Side-chain replacements in a nanobody against an Acinetobacter immunity protein

The target was a contact-dependent growth inhibition system immunity protein from Acinetobacter, possibly a single domain of it: MKHVNVYFNSQYIEVTAWNDGGCWLLNLDFEPIKLSTNVKNKILGESIQIALNAGKNMPPENVKNILFSPELDSLMTERDKKLMAEFGYKSKKTLFKPMRKVSITYINDTYKISPSHQDGLDYSFT

The starting nanobody, numbered sequentially along the chain like the target, was: QVQLVESGGGLVQAGGSLRLSCAASGYIDDDSVRGWYRQAPGKERELVAGIIISNDMTYYADSVKGRFTISRDNAKNTVYLQMNSLKPEDTAVYYCAAKVLGFFYSKYWGQGTQVTVSS

Structure prediction before any mutation:
């Protein structure tokens, strides 16, 4: 399976790639594609396809070693700092509150598109 | 704003059992990883067991394999650690943790619960 999350607010769209390890894991080797909110549909669709193609299949042992490693904690913390700096926000809450997500999953030659809504202030989507 | 609350710690004789619980409030179980860590006096905090909420894939430290079992109850947003065949070496403060791997990375810790295994 291949998976992409598209995050967006009134200012930008961010296309992220995810790896399949029996769960979805952010692909840290993929530089997220940042687009303007007025991007043409063709460019957005091409960006989503690039991110879908970047997804890797991960053996379960590698998933366990990554998810429970202290190195992941450091990498994800630095990623969050870069996101805050790149978009000029001073707090995660200010950046996250207007943020929306659409998930795209490709399985069995079918695209499944799932919109999400923010669920409180815990930085999650449903 | 996620809060984690541990319970179930205490004093037990070697060979005994305890069950730790970690309830989460305000937490949505999406792209999350829950775990138990422990810290003995004079030692660094170590990962004991972990569970990936989306698929129930589990991890155990070698020192606890076959004796400890991590599990969850999604309806209660609670993670458990069943600790069997306890040894004095298992004496530590046990902390539950949650990692949320969404748009932002978030890591939350409980306050800890003492487990003491007497010989």

All structures and binding outcomes described here were computational predictions, and none was measured.

Replacing Phe103 with Trp in the binder's CDR3 made predicted binding stronger. Phe103 had rested against the target's Tyr7, Leu83, Leu95, Phe96 and Met99, with a backbone hydrogen bond to Arg79. Trp kept all of these, reached target Tyr12 and Phe87, and hydrogen-bonded to Glu14. Its larger ring and NH donor probably suited this hydrophobic pocket with a polar edge. Trp103 was carried forward.

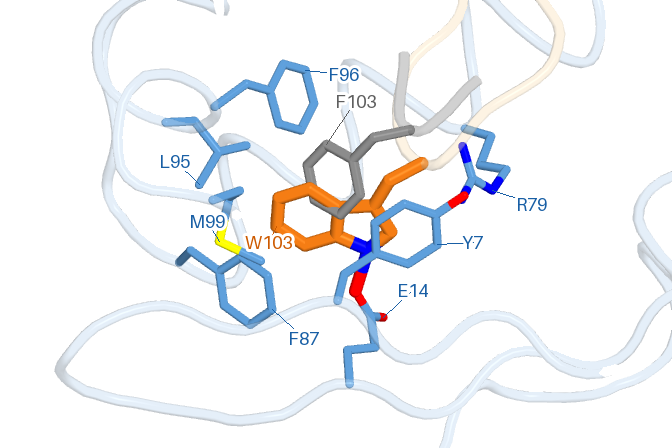
Phe103 to Trp near target Tyr7, Glu14 and Phe87, with the old side chain in gray, the new one in orange and target residues in blue. Dashes in these pictures mark polar contacts in a single prediction; only those that persist from model to model count as bonds in the text.

Gly102 to Asp, Trp103 to Tyr, Phe104 to Leu and Tyr105 to Phe, made together in CDR3, were predicted to be neutral. Asp102 formed a salt bridge with target Lys101, but binder Asp29 lost its own bridge to that lysine. Tyr103 hydrogen-bonded to target Tyr12 and Glu14 while losing Phe87 and Phe96. Leu104 preserved the packing at its position, and Phe105 lacked the hydroxyl that had bonded to target Asp73. Gains and losses may have cancelled, and none of the replacements was kept.

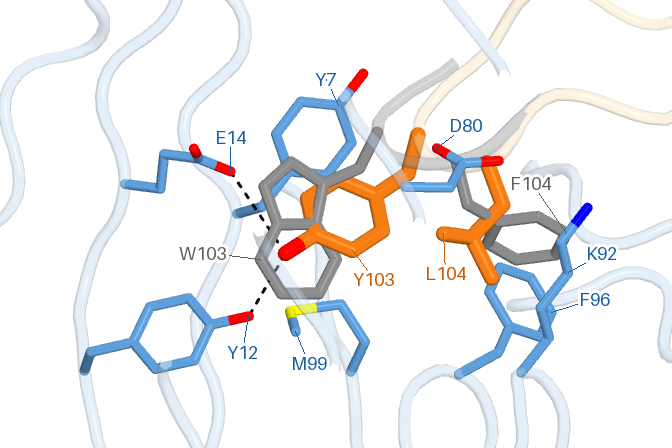
Trp103 to Tyr and Phe104 to Leu, with target Tyr12, Glu14, Asp80 and Phe96.

A variant combining Ile51 to His, Ile52 to Tyr and Tyr59 to Trp in CDR2 with Tyr105 to Ser in CDR3 had lower predicted affinity. Tyr52 gained a hydrogen bond to the backbone of target Trp24 but left Phe68. Ser105 bonded to target Asp80 and gave up Asp73. His51 stayed peripheral, and Trp59 added contact with target Lys64. The losses may have outweighed the gains, but no single replacement could be blamed.

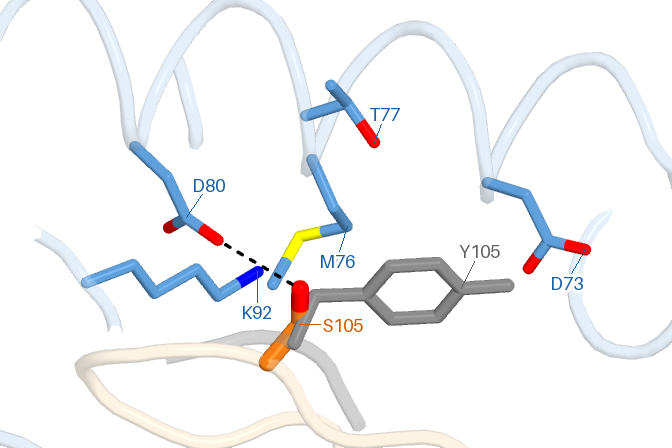
Tyr105 to Ser, with target Asp73, Met76 and Asp80.

Phe104 to Gln in CDR3 weakened predicted binding. The ring had lain against target Asp80, Lys92 and Phe96, whereas Gln reached only Asp80. Binder Tyr105 also lost its backbone hydrogen bond to target Lys92. In this pose, a flexible polar side chain seemed a poor substitute for the aromatic surface.

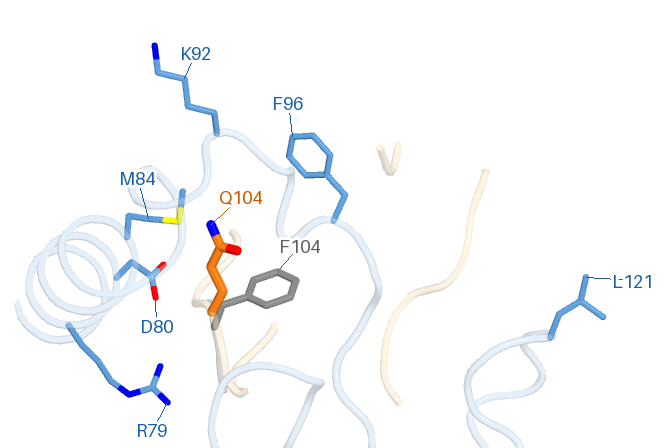
Phe104 to Gln, with target Asp80, Lys92 and Phe96.

The predicted effect of Lys99 to Arg in CDR3 was negative. Both side chains formed a salt bridge with target Asp73 and a hydrogen bond to the backbone of Leu67, so the local contacts did not explain it. Binder Ile52 and Leu101 lost their packing against target Phe68 and Leu72, respectively, suggesting that the bulkier charged group disturbed the surrounding fit.

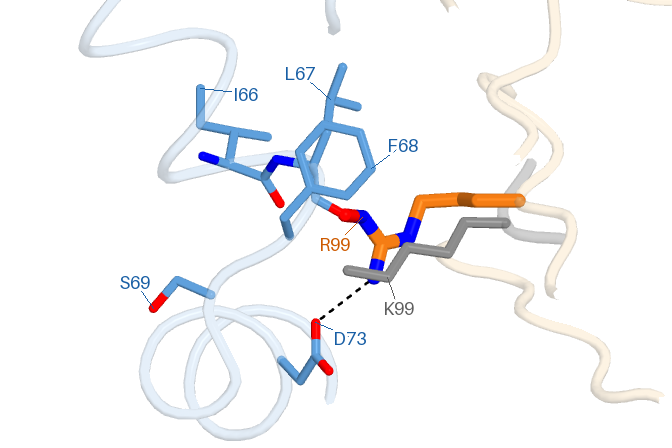
Lys99 to Arg, with target Leu67, Phe68 and Asp73.

Lys107 to Asn, further along CDR3, was predicted to be deleterious. Lys107 had made a salt bridge with target Asp73, which the shorter, uncharged Asn hardly reached. Losing that charge pair was the likely cost.

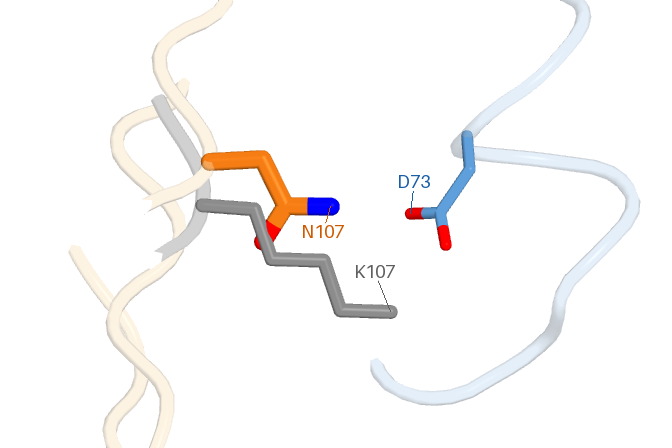
Lys107 to Asn, with target Asp73.

With Val33 to Tyr in CDR1, predicted binding was much weaker. Val33 had fitted against target Leu67 and Phe68. Tyr retained only Phe68, and binder Leu101 came away from target Leu72. The ring was probably too large for a space suited to a small branched side chain.

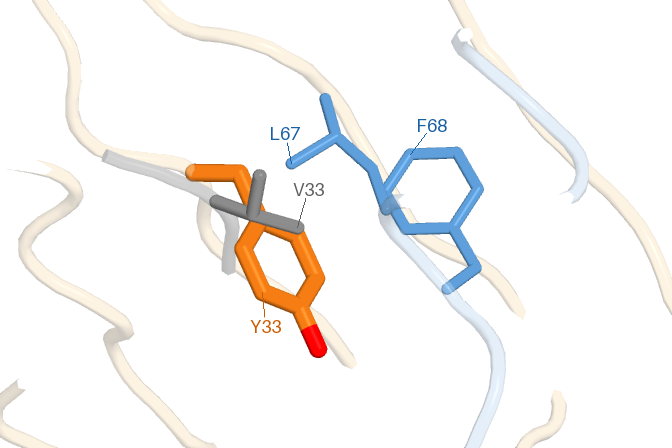
Val33 to Tyr, with target Leu67 and Phe68.

Ser54 to Ile in CDR2 lowered predicted affinity. Ser54 had only grazed target Cys23, and Ile made fuller contact with it. The added hydrophobic contact looked favorable and left the result unexplained.

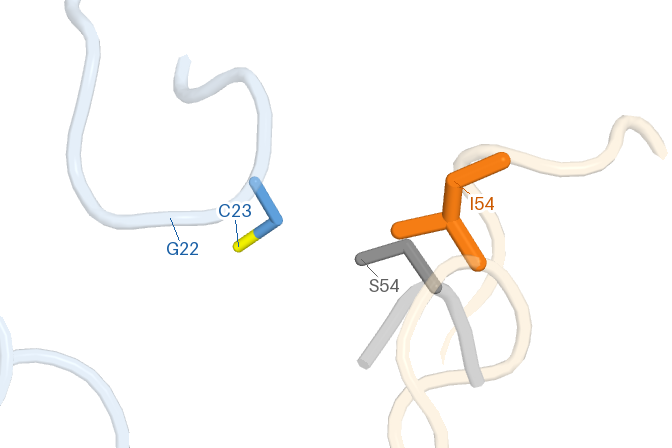
Ser54 to Ile, with target Gly22 and Cys23.

Gly50 to Arg in CDR2 had a strongly negative predicted effect. Gly50 had been in marginal contact with target Phe68. The variant could not be placed reliably on the target, so its contacts were unknown. A long, charged side chain may have found no room beside that hydrophobic ring.

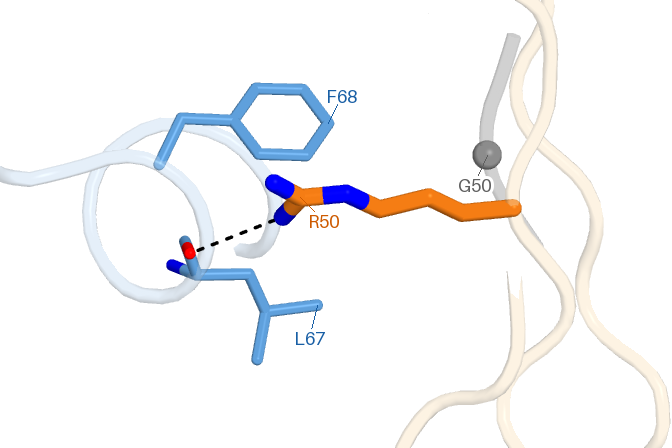
Gly50 to Arg, with target Leu67 and Phe68.

Asn55 to Gln in CDR2 was predicted to be beneficial. Asn55 had hydrogen-bonded to the backbone of target Gly22, while Gln lay against both Gly22 and Cys23. The extra methylene may have supplied enough packing to outweigh the lost bond in this setting. Gln55 joined Trp103 in the best design so far.

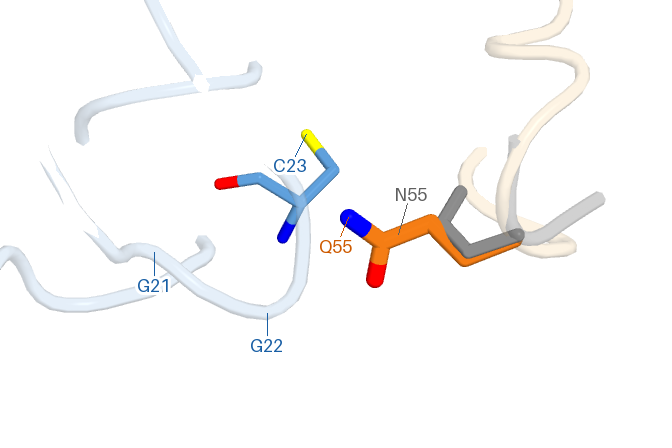
Asn55 to Gln, with target Gly21, Gly22 and Cys23.

Phe104 to Gln, repeated with Gln55 present, gave much lower predicted affinity. Here Phe104 had been surrounded by target Asp80, Leu83, Met84, Tyr89, Lys92 and Leu95, and Gln merely brushed Asp80. Binder Leu101 also lost target Leu72 and Met76. The ring had more packing to lose than before, which could account for the larger penalty.

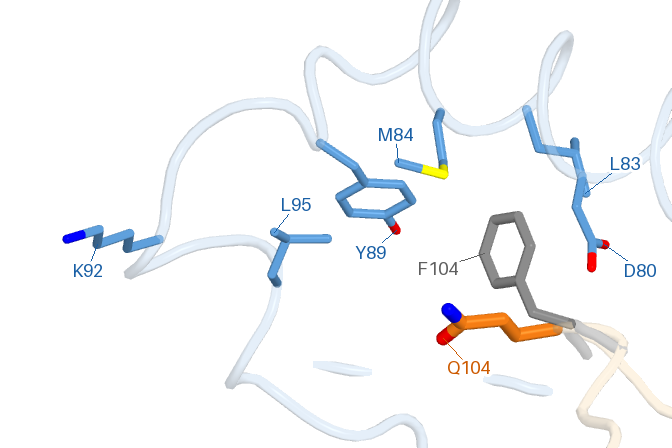
Phe104 to Gln, with target Asp80, Leu83, Met84 and Tyr89.

For Asp31 to Asn in CDR1, the predicted effect was negative. Asp31 had scarcely met target Trp24, whereas Asn rested on it and hydrogen-bonded to its backbone. Other contacts rearranged in both directions, with binder Ile52 losing target Phe68 and binder Gln55 losing target Cys23. Those losses may have outweighed the new bond.

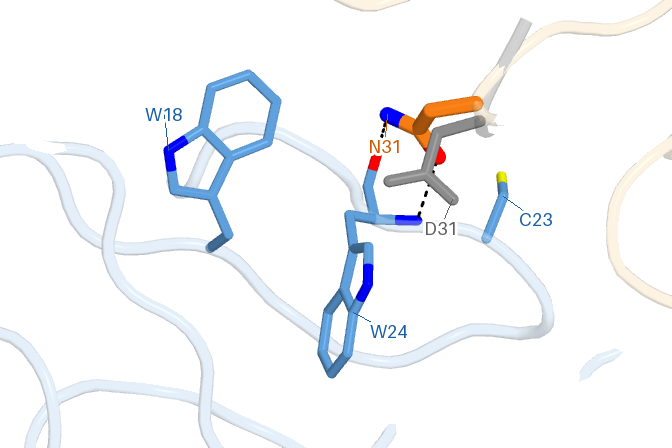
Asp31 to Asn, with target Trp18, Cys23 and Trp24.

Returning Trp103 to Phe left predicted binding about the same. Both rings contacted target Tyr7, Glu14 and Phe87. Phe exchanged target Tyr12 and Met99 for Tyr89 and a backbone hydrogen bond to Arg79. In the best design so far, Trp103 no longer hydrogen-bonded to target Glu14, which may explain why its earlier advantage had faded. Trp103 was retained.

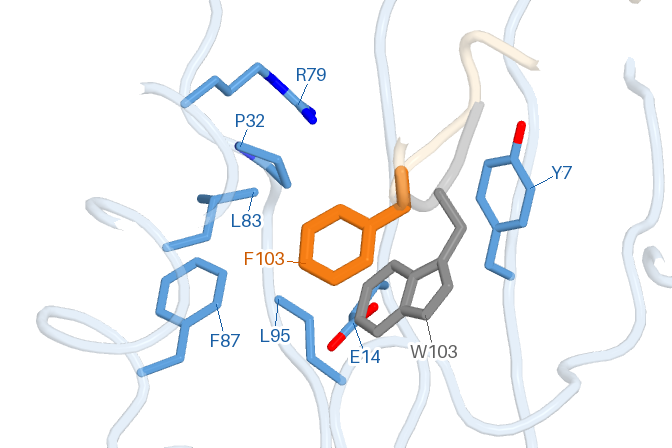
Trp103 to Phe, with target Tyr7, Glu14, Arg79 and Phe87.

Predicted affinity was lower after Ser54 to Ala in CDR2. The faint contact of Ser54 with target Cys23 disappeared, and Ala found no consistent partner. Elsewhere, binder Tyr27 lost target Leu121, while binder Gly102 gained a backbone hydrogen bond to target Arg79. These changes offered no clear cause.

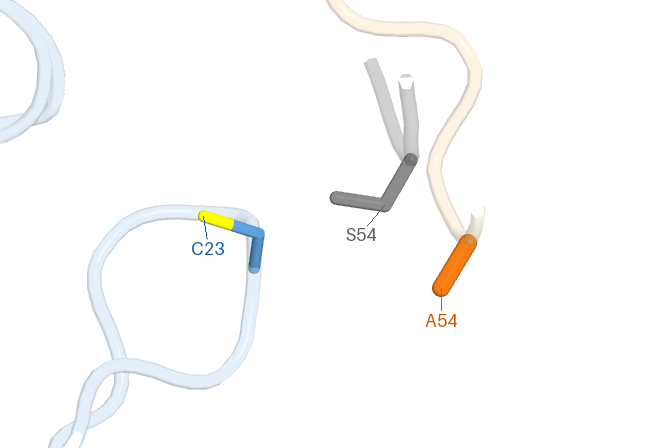
Ser54 to Ala, with target Cys23.

Asp31 to Met in CDR1 was predicted to be strongly deleterious. Met settled against target Trp24, which Asp had only skimmed, but binder Tyr27 and Leu101 lost target Leu121 and Met76, respectively. As with Asn, closer contact with Trp24 seemed to come at the expense of packing elsewhere in this pose.

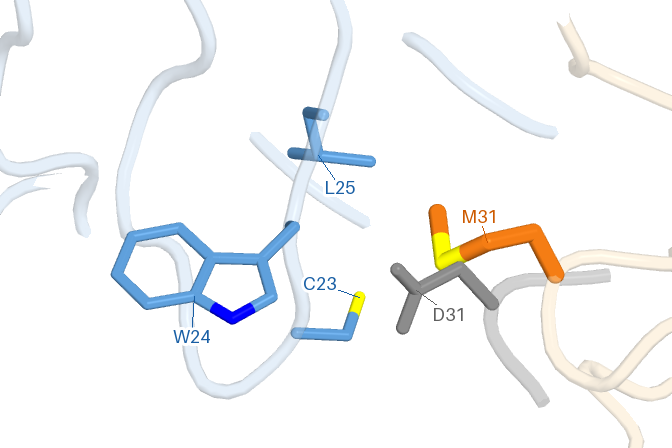
Asp31 to Met, with target Cys23, Trp24 and Leu25.

Gly50 to Met in CDR2 made predicted binding much weaker. Where Gly had hardly touched the target, Met pressed against its Lys64, Leu67 and Phe68. Binder Met57 lost its packing with target Lys64, and binder Thr58 lost its backbone hydrogen bond to the same residue. Together with the Arg variant, this suggested that a long side chain here crowded out neighboring contacts.

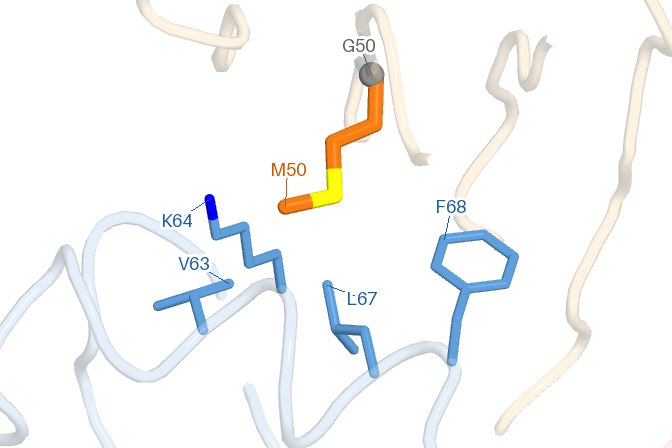
Gly50 to Met, with the old binder laid onto the new pose beside target Lys64, Leu67 and Phe68.

The predicted effect of Val33 to Thr in CDR1 was positive. Thr, close to Val in size and branching, kept the contacts with target Leu67 and Phe68. Nearby, binder Asp31 gained a hydrogen bond to target Asn5 and packing against Trp18. The benefit may therefore have been indirect, through the seating of CDR1. Thr33 was carried forward with Gln55 and Trp103.

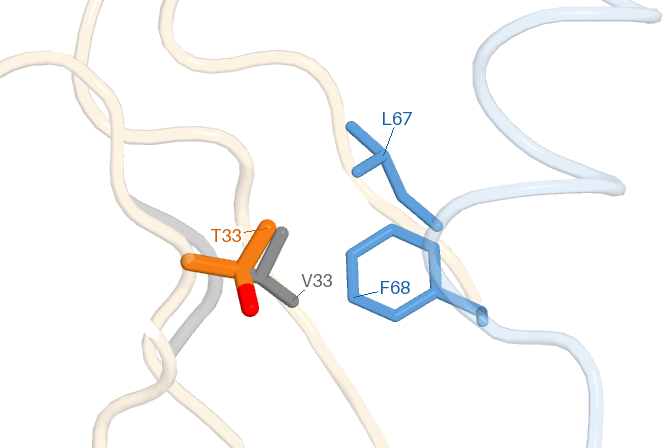
Val33 to Thr, with target Leu67 and Phe68.

A variant combining Asp31 to Asn, Ser54 to Ala, Gln55 to Asn and Phe104 to Gln had higher predicted affinity and became the best design so far. Three of these replacements had weakened predicted binding on their own, and the other undid an earlier gain, but here the binder shifted on the target. Asn31 left target Asn5, Trp18 and Lys101 to pack against Trp24 and bond to its backbone. Ala54 now met target Cys23, while Asn55 kept only Gly22. Gln104 gave up the ring's broad contact around target Leu83 and Met84 and touched Phe96.

In the shifted pose, binder Ile52, Met57 and Trp103 gained target Lys64, Glu61 and Thr16, respectively, although binder Leu101 and Trp103 also lost some packing. The new placement probably changed which side chains fitted. No single replacement could be credited, and the earlier single variants had also lacked Thr33.

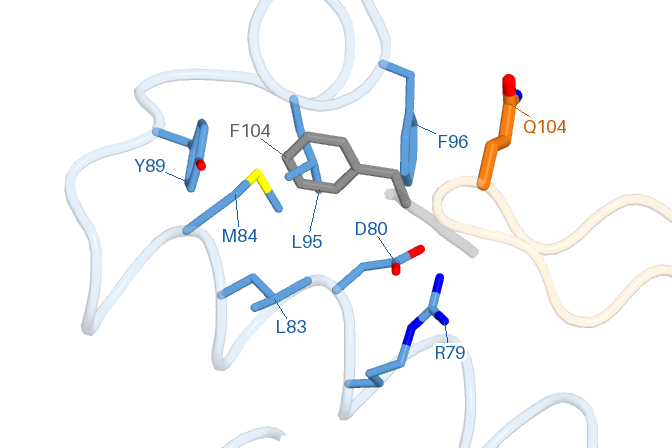
Phe104 to Gln, with target Asp80, Leu83, Met84 and Phe96.

That variant was the best overall, with a confidently modelled interface and much stronger predicted binding than the starting nanobody. It carried Asp31 to Asn, Val33 to Thr, Ser54 to Ala, Phe103 to Trp and Phe104 to Gln, with position 55 back at its original Asn.

Its sequence was: QVQLVESGGGLVQAGGSLRLSCAASGYIDDNSTRGWYRQAPGKERELVAGIIIANDMTYYADSVKGRFTISRDNAKNTVYLQMNSLKPEDTAVYYCAAKVLGWQYSKYWGQGTQVTVSS

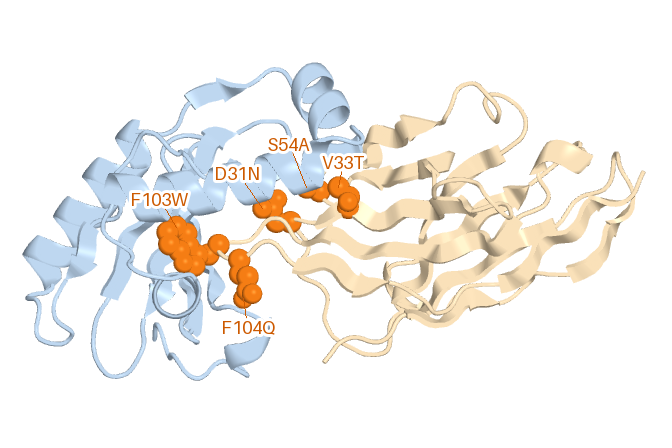
The whole final complex, with the target in pale blue, the binder in pale orange and the side chains that differ from the start as orange spheres.

Overall, the predictions favored an aromatic residue at binder position 103, in the target pocket around Tyr7, Leu83 and Leu95, with Trp matching or exceeding Phe. They favored binder Lys99, Lys107 and Tyr105 to supply positive charge and a hydroxyl around target Asp73. The target's Leu67 and Phe68 were best covered by a small branched residue at binder position 33, preferably Thr, alongside the hydrophobic Leu47, Ile52 and Tyr59, with Gly50 leaving room.

The predictions disfavored bulk at binder positions 33 and 50, Arg at 99, Asn at 107, Ile at 54 and Met at 31, even where a replacement added contact. Binder positions 31, 54, 55 and 104 depended on context. Asp, Ser, Gln and Phe, respectively, were preferred when changed one at a time, whereas Asn, Ala, Asn and Gln were favored as a set, with Thr33 present and the pose shifted.